# Reading a nanobody interface on a hydrogenase maturation protease, one mutation at a time

The target is a hydrogenase maturation protease from the archaeon Ignisphaera aggregans, possibly a single domain of it. Enzymes of this family trim the large subunit of a hydrogenase during its assembly.

Target sequence: MVEIVKRKDICKLIDNIIKNSYTIVCIGTYLRSDDRVALELCKIINRYNITTISCEHGLENCVHEIIEKKLTKLAIFDAAIIEGAELNGIVILSVDELEDIHGISISSHYIPINIVVRYLKDNLSNIEIIFIAIPVKNLEIGLEMSPEVKSLLEDIAKCFTYS

The site combines helices carrying Glu60, Asn61, Val63, His64, Glu68, Ile115, Arg118, Tyr119, Asp122 and Asn123 with loops containing Leu31, Tyr110, Ile111 and Pro112. It therefore offers greasy patches, two tyrosine rings and several charges. The binder is a nanobody, whose three variable loops (CDR1 to CDR3) usually make most of the contact.

Starting binder: QVQLVESGGGLVQPRGSLRLSCAASGFTVSKAIISWYRQAPGKEREMVSTILAPIDYTNYSDSVKGRFTISRDNAKNTVYLHMNSLKPEDTAVYYCNAKGGRSNPWGQGTQVTVSS

Structure prediction before any mutation:
Amino acid sequence: MVEIVKRKDICKLIDNIIKNSYTIVCIGTYLRSDDRVALELCKIINRYNITTISCEHGLENCVHEIIEKKLTKLAIFDAAIIEGAELNGIVILSVDELEDIHGISISSHYIPINIVVRYLKDNLSNIEIIFIAIPVKNLEIGLEMSPEVKSLLEDIAKCFTYS
Amino acid sequence: QVQLVESGGGLVQPRGSLRLSCAASGFTVSKAIISWYRQAPGKEREMVSTILAPIDYTNYSDSVKGRFTISRDNAKNTVYLHMNSLKPEDTAVYYCNAKGGRSNPWGQGTQVTVSS
Repeated sequence: MVEIVKRKDICKLIDNIIKNSYTIVCIGTYLRSDDRVALELCKIINRYNITTISCEHGLENCVHEIIEKKLTKLAIFDAAIIEGAELNGIVILSVDELEDIHGISISSHYIPINIVVRYLKDNLSNIEIIFIAIPVKNLEIGLEMSPEVKSLLEDIAKCFTYS
Repeated sequence: QVQLVESGGGLVQPRGSLRLSCAASGFTVSKAIISWYRQAPGKEREMVSTILAPIDYTNYSDSVKGRFTISRDNAKNTVYLHMNSLKPEDTAVYYCNAKGGRSNPWGQGTQVTVSS
């Protein structure tokens, strides 16, 4: 199931995530321009006593912490190229549908996220995952985020710090 | 104590073969994510191959696909990297890494040199 959440509705989603005690998991790469967007989100919100896990280069690099702390409610943020999409909101995706969704390309990682989730489910019962794709424009090698993506990041981050 | 020890590196001719071993102690490879990485001089460490033992998933980088095979021997608590059709560009220090336990240990590495 794919659900588009427009900018005006992002904070409603974020409030629900916080109220239900999801752990915020951020996946990305600092060396690929907009692919850092989720990592920067976790860096910002971590300053406000929100528990975050930053998974540079893929979710597989965080499985030890997730399993050790028995974190069974995860809100996973990652960058995606979304065909025809405006940078006007975020997208909720089913983990089971990540590879088959037309027009959406989740940021590349060594191990596909759905495969790492299968590993997590094998190690933790009753795991609940919300996957949130942040639309981006540029995944080429580079150290700077697009201005449009930075603006969207700020709007998302505000929702964690607002209340 | 959690430890990974690589072995099996050496000097080999082009188109030759080697088998690297990653022997684990302090945890069970059959429940882990084990990856081989390599690092050539002046380059970043790059993933070569990964095995997620509980779900029988294997993955390879494009540069080694069709030439390298990752496998495991649960009785010996060891993961192998079978390298065939070796090329000079495969020259690097090869490291194994485990994920999924209380830590993500790295081995100390084994040198593979393919003569030109």

Every structure and every verdict below was computed, and none has been checked at the bench. Each candidate was built on the incumbent, the best design so far.

1. The first candidate carried P54E in CDR2 and G101L in CDR3. The starting design had no reliably modelled placement, so the contacts of the old Pro54 and Gly101 were unknown. The swaps left the nanobody, by prediction, a far stronger binder, and both were carried forward. Glu54 now lay against the target's Asp122, despite the matching negative charges, while Leu101 only grazed His64. These contacts do not explain so large a gain.

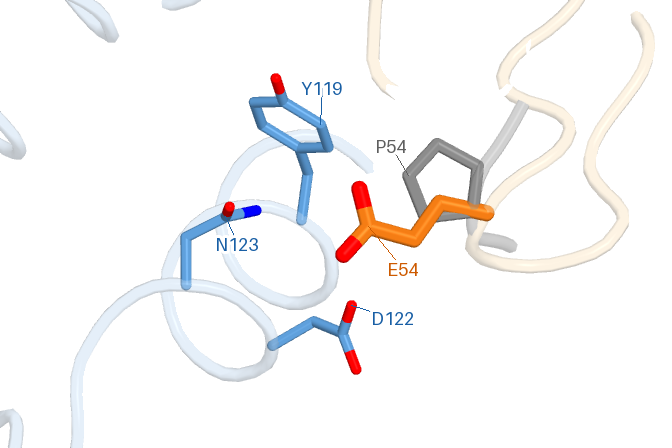
Close-up of P54E with the target's Tyr119, Asp122 and Asn123; the old side chain is gray, the new one orange and the target's residues blue. In every panel, a dashed line is a polar contact in that particular model; a bond that most other predictions lack is treated as absent in the text.

2. The next candidate combined K31L in CDR1, Y57R in CDR2 and G100N in CDR3. In the incumbent, Lys31 made a backbone hydrogen bond to Tyr119, Tyr57 rested on Ile115, and Gly100 lightly met Val63, His64 and Tyr119. Curator's note: with these in place, the binder was predicted to bind far worse, and the incumbent stayed. No dependable pose remained to inspect. Replacing an aromatic ring with a charged chain beside Ile115 may have contributed, but the three mutations cannot be separated.

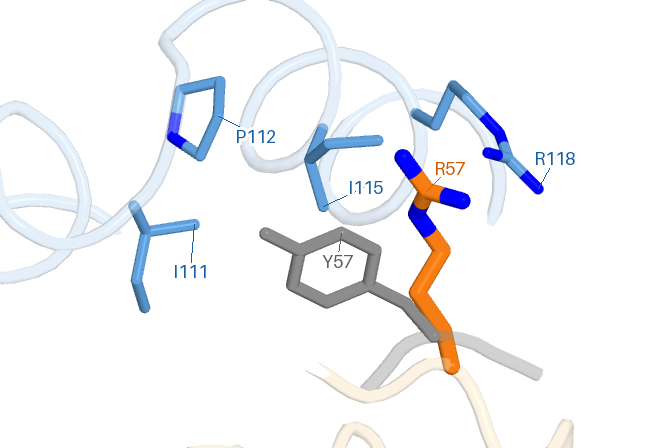
Close-up of Y57R, laid onto the earlier design's pose, with the target's Ile111, Pro112, Ile115 and Arg118.

3. This candidate brought L52I in CDR2 with K99R and L101G in CDR3. Leu52 had sat on Tyr119, Lys99 had touched Glu60 and Asn61 with a hydrogen bond to the latter, and Leu101 had grazed His64. The predicted call was strongly enhanced binding, and all three mutations were kept. Ile52 stayed on Tyr119 and Arg99 on Glu60. Elsewhere, the binder's Ile33 reached Val63, and Asn104 hydrogen-bonded to His64 and to the backbone of Asn61. Those added contacts probably helped, though no single mutation can claim them.

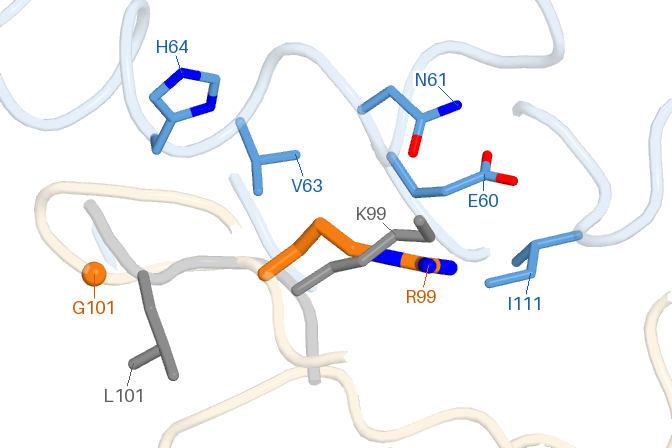
Close-up of K99R and L101G with the target's Glu60, Asn61, Val63, His64 and Ile111.

4. Here the binder was changed by A53I and T58I in CDR2 and G101L in CDR3. Ala53 and Thr58 had no steady contact with the target, and Gly101 only brushed His64. What followed for predicted binding was no clear net effect, so the incumbent remained. Ile53 and Ile58 still found nothing to hold. Leu101 gained a backbone hydrogen bond to His64, but Asn104 lost its own contacts there and Ile33 left Val63, which may have balanced the account.

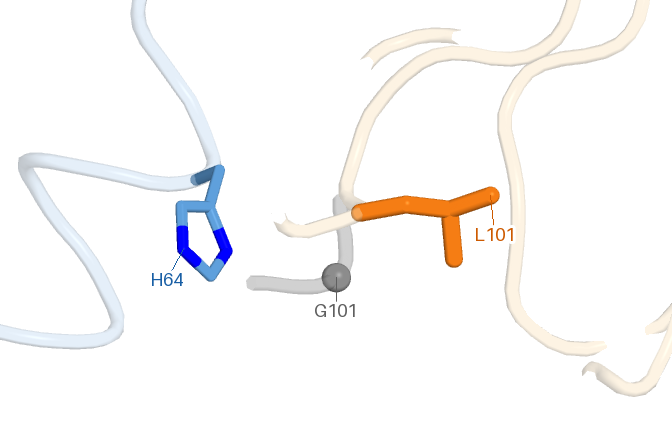
Close-up of G101L with the target's His64.

5. T50I and I55L in CDR2 were joined by G101L in CDR3. Thr50 had rested on Ile111; Ile55 had covered Ile115 and Arg118, with a backbone hydrogen bond to Arg118; Gly101 had skimmed His64. Against the incumbent, this candidate was predicted far weaker and was set aside. Ile50 kept its place, but Leu55 shifted to Arg118 and Tyr119, losing Ile115 and the hydrogen bond. The change of side-chain shape at position 55 is a reasonable suspect, not a proven one.

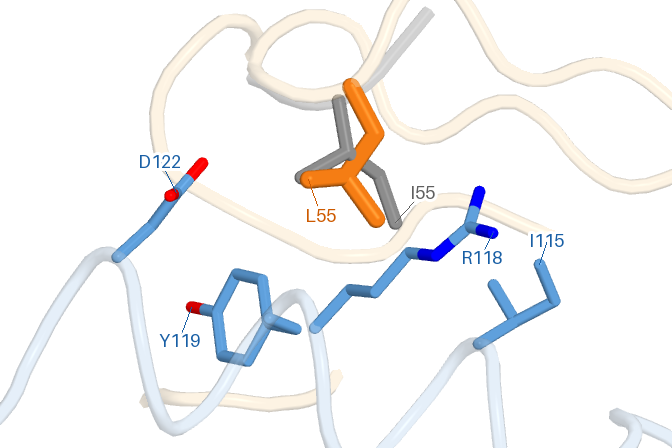
Close-up of I55L with the target's Ile115, Arg118, Tyr119 and Asp122.

6. Two CDR2 mutations came next, E54I and N59T. Glu54 had lain against Asp122 and hydrogen-bonded to Asn123, while the side chain of Asn59 had hydrogen-bonded to the backbone of Tyr110. Together they left the nanobody a much weaker binder in the model's estimate, and neither was kept. Ile54 touched Tyr119 and Asp122 but, being nonpolar, could not replace the bond to Asn123. Thr59 made no steady contact. Either loss might have mattered.

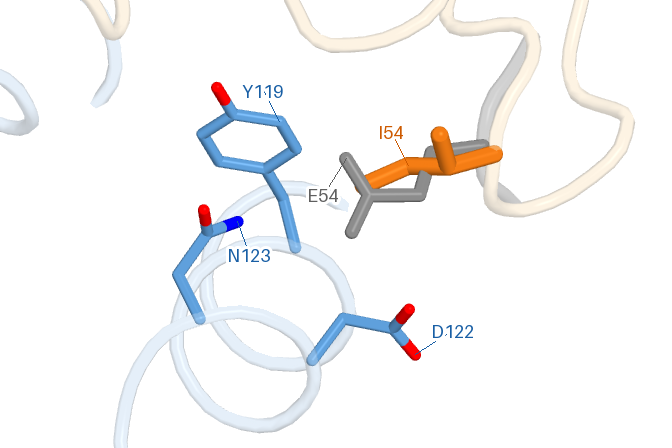
Close-up of E54I with the target's Tyr119, Asp122 and Asn123.

7. I52L and I55Q also fell in CDR2. Ile52 had sat on Tyr119, and Ile55 on Ile115 and Arg118 with its backbone hydrogen bond. Curator's note: with this pair in place, the binder was predicted to bind worse, and the incumbent held. Leu52 reached both Ile111 and Tyr119. Gln55 kept the backbone bond and added one to Asp122, but left Ile115. A polar side chain probably suits that greasy neighbor poorly.

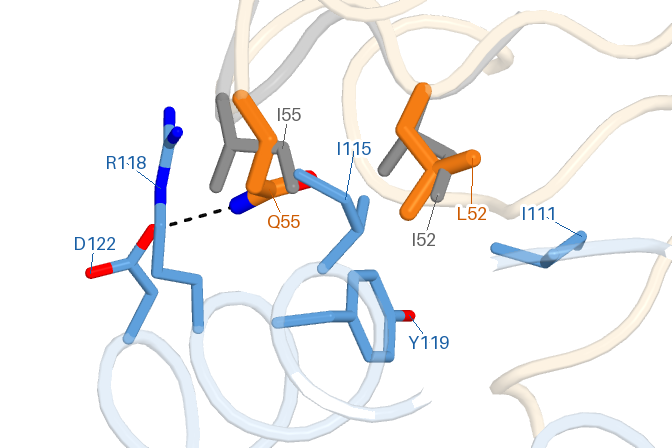
Close-up of I52L and I55Q with the target's Ile111, Ile115, Arg118, Tyr119 and Asp122.

8. Y57F and N59D altered CDR2 again. Tyr57 had rested on Ile115, and Asn59 had hydrogen-bonded to the backbone of Tyr110. The predicted call was roughly unchanged binding, so the incumbent stayed. Phe57 kept the contact with Ile115, suggesting that the ring matters more there than tyrosine's hydroxyl. Asp59 lost its hydrogen bond without visible cost, so that bond may be worth little.

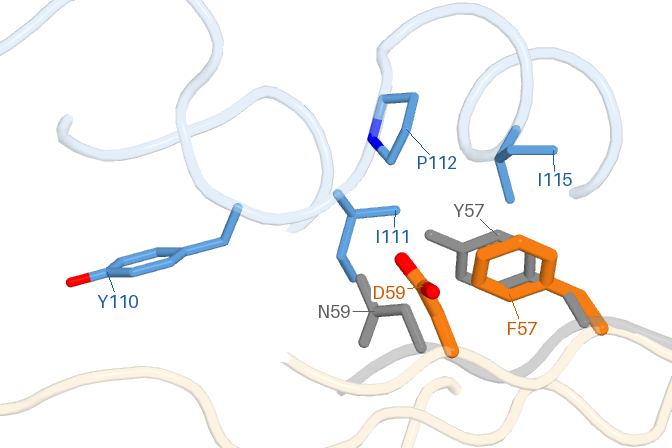
Close-up of Y57F and N59D with the target's Tyr110, Ile111, Pro112 and Ile115.

9. The binder was next changed by G101L and S103G, both in CDR3, where Gly101 and Ser103 had each only grazed His64. What followed was a predicted enhancement, and both mutations were carried forward. Leu101 still merely skimmed His64, and Gly103 touched nothing steadily. Arg102 moved onto His64 as Asn104 left it, and Ile55 gained contact with Asp122. This reshuffling does not clearly explain the gain.

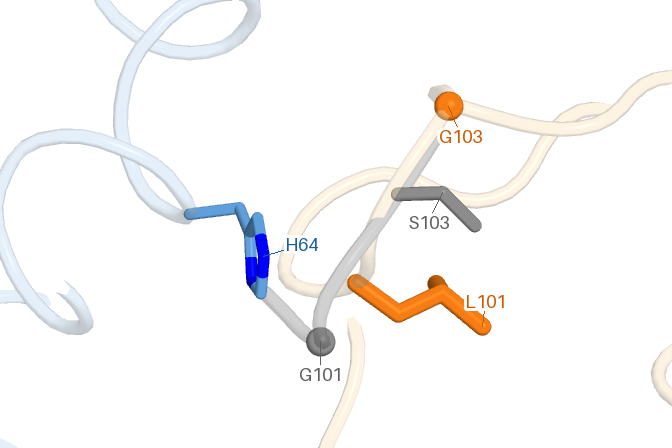
Close-up of G101L and S103G with the target's His64.

10. Y57T in CDR2 was paired with R102K in CDR3. Tyr57 had rested on Ile115; Arg102 had covered His64 and formed a salt bridge with Glu68. Against the incumbent, the candidate was predicted far weaker and was dropped. Thr57 still met Ile115 and hydrogen-bonded to Arg118, but it has no aromatic ring. Lys102 stayed on His64 without the salt bridge, despite its positive charge. Either change could have contributed.

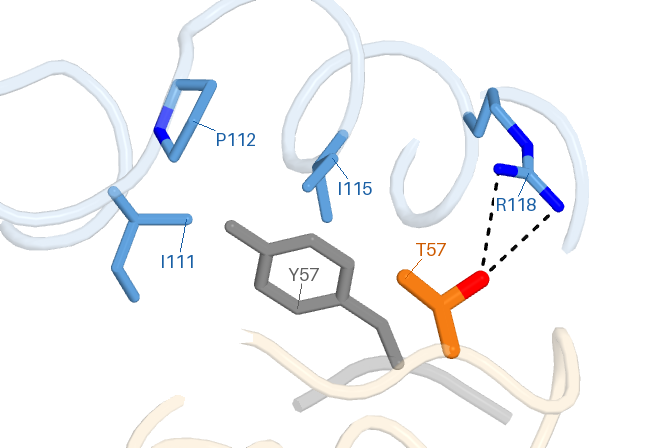
Close-up of Y57T with the target's Ile111, Pro112, Ile115 and Arg118.

11. E54Q in CDR2 came with R102W in CDR3. Glu54 had touched Tyr119 and Asp122 and hydrogen-bonded to Asn123, and Arg102 had paired with Glu68 and covered His64. The pair left the nanobody a far weaker binder, by prediction, and was not adopted. Gln54 kept its packing and hydrogen-bonded to Asp122, whereas Trp102 found no steady partner. Losing the positive charge opposite Glu68 is the likelier culprit, though the two were not separated.

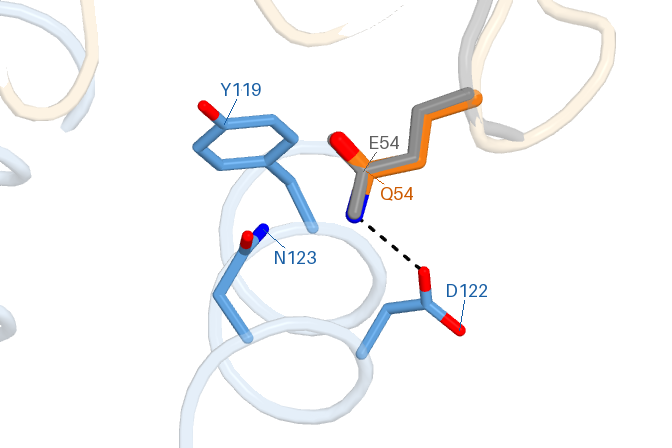
Close-up of E54Q with the target's Tyr119, Asp122 and Asn123.

12. Three mutations arrived together: K31Q in CDR1, E54T in CDR2 and R102L in CDR3. They replaced Lys31, with its backbone hydrogen bond to Tyr119; Glu54, bonded to Asn123; and Arg102, paired with Glu68. Curator's note: with these in place, the binder was predicted to bind far worse, and the incumbent stayed. The model gave no trustworthy placement. Leucine cannot form the salt bridge, which may be part of the reason.

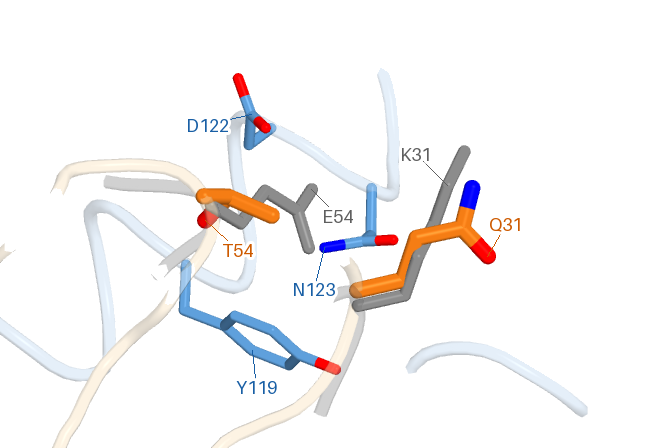
Close-up of K31Q and E54T, laid onto the earlier design's pose, with the target's Tyr119, Asp122 and Asn123.

13. E54V in CDR2 and R102Y in CDR3 again replaced the Glu54 contacts with Tyr119, Asp122 and Asn123 and the Arg102 contacts with His64 and Glu68. The predicted call was sharply reduced binding, and neither was kept. Once more the pose was too uncertain to read. Both replacements are uncharged, so the salt bridge to Glu68 could not have survived.

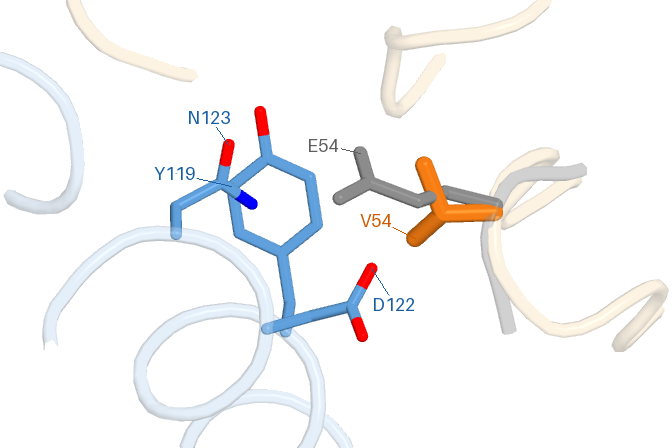
Close-up of E54V, laid onto the earlier design's pose, with the target's Tyr119, Asp122 and Asn123.

14. The binder was then changed by R99G and R102H in CDR3. Arg99 had formed a salt bridge with Glu60 and a hydrogen bond to Asn61, and Arg102 had held Glu68 and His64. What followed was a large predicted impairment, leaving the incumbent in place. Gly99 only grazed Tyr119, and His102 held nothing steadily. Losing both salt bridges probably hurt.

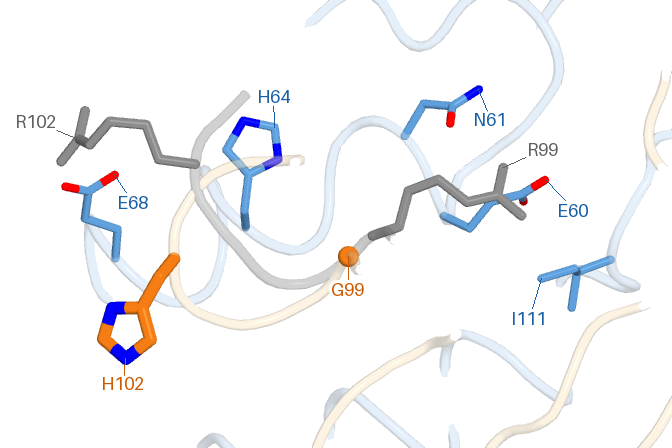
Close-up of R99G and R102H with the target's Glu60, Asn61, His64, Glu68 and Ile111.

15. N59A in CDR2 joined R99L in CDR3. Asn59 had hydrogen-bonded to the backbone of Tyr110, and Arg99 had held Glu60 and Asn61. Against the incumbent, the candidate was predicted far weaker and went no further. No reliable pose emerged. Since losing the Asn59 bond had looked harmless in candidate 8, the missing charge at position 99 is the stronger suspect.

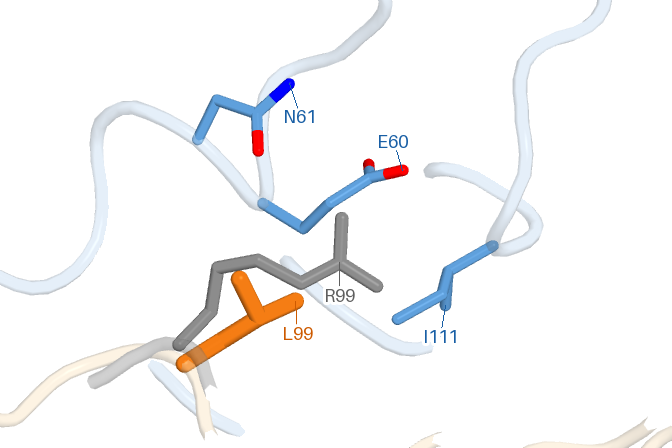
Close-up of R99L with the target's Glu60, Asn61 and Ile111.

16. This candidate carried A32Q in CDR1, I55V in CDR2 and R99H in CDR3. Ala32 had grazed Tyr119, Ile55 had covered Arg118, Tyr119 and Asp122, and Arg99 had bridged to Glu60. The three left the nanobody a far weaker binder in the prediction, and the incumbent stood. Gln32 still only grazed Tyr119. The smaller Val55 kept only Arg118, and His99 kept Glu60 and Asn61 but not the salt bridge. Both losses may have counted.

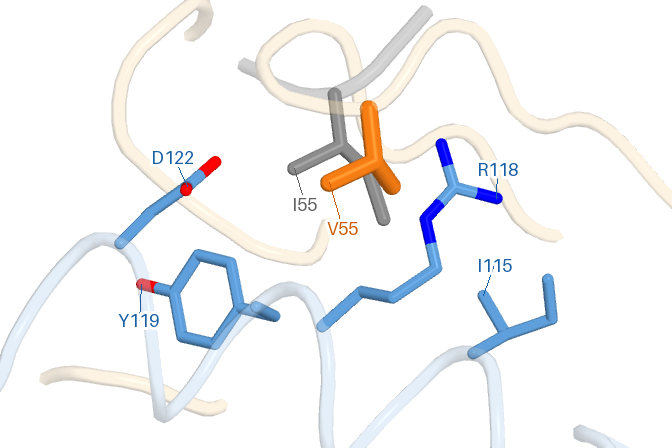
Close-up of I55V with the target's Ile115, Arg118, Tyr119 and Asp122.

The overall best was therefore candidate 9, which differs from the start by L52I, P54E, K99R, G101L and S103G and is predicted to bind far better.

Final binder: QVQLVESGGGLVQPRGSLRLSCAASGFTVSKAIISWYRQAPGKEREMVSTIIAEIDYTNYSDSVKGRFTISRDNAKNTVYLHMNSLKPEDTAVYYCNARGLRGNPWGQGTQVTVSS

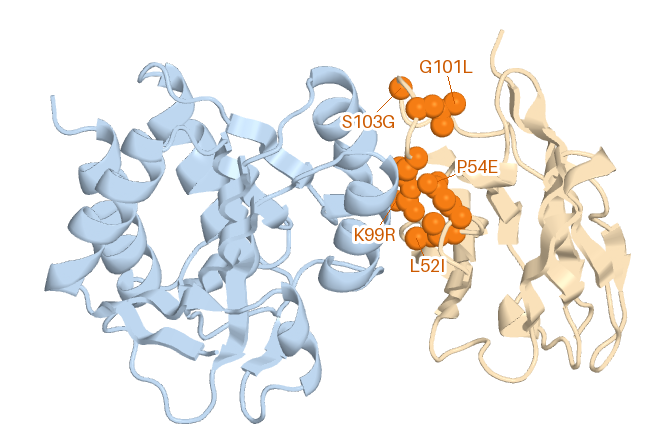
The whole final complex, with the target pale blue, the binder pale orange and the side chains that differ from the start shown as orange spheres.

What does this target want from a binder? The predictions favor arginine at positions 99 and 102, facing Glu60 and Glu68. Every replacement tried on the final design was predicted far weaker, even lysine at 102, though always alongside another mutation. They favor isoleucine at 55, against Arg118, Tyr119 and Asp122; leucine, glutamine and valine all came in losing combinations. At 57 an aromatic ring looks best: phenylalanine was tolerated, while arginine and threonine appeared in candidates predicted much weaker. Glu54 is favored despite its closeness to Asp122, perhaps because it also reaches Asn123, but its replacements were never tested alone. Ile33 and Ile52 add greasy contact with Tyr119, though leucine at 52 was never isolated as a fault. Asn59 seems negotiable, and position 101 remains unsettled, since glycine and leucine each appeared in improved designs. Above all, the predictions advise against removing positive charge opposite the target's glutamates.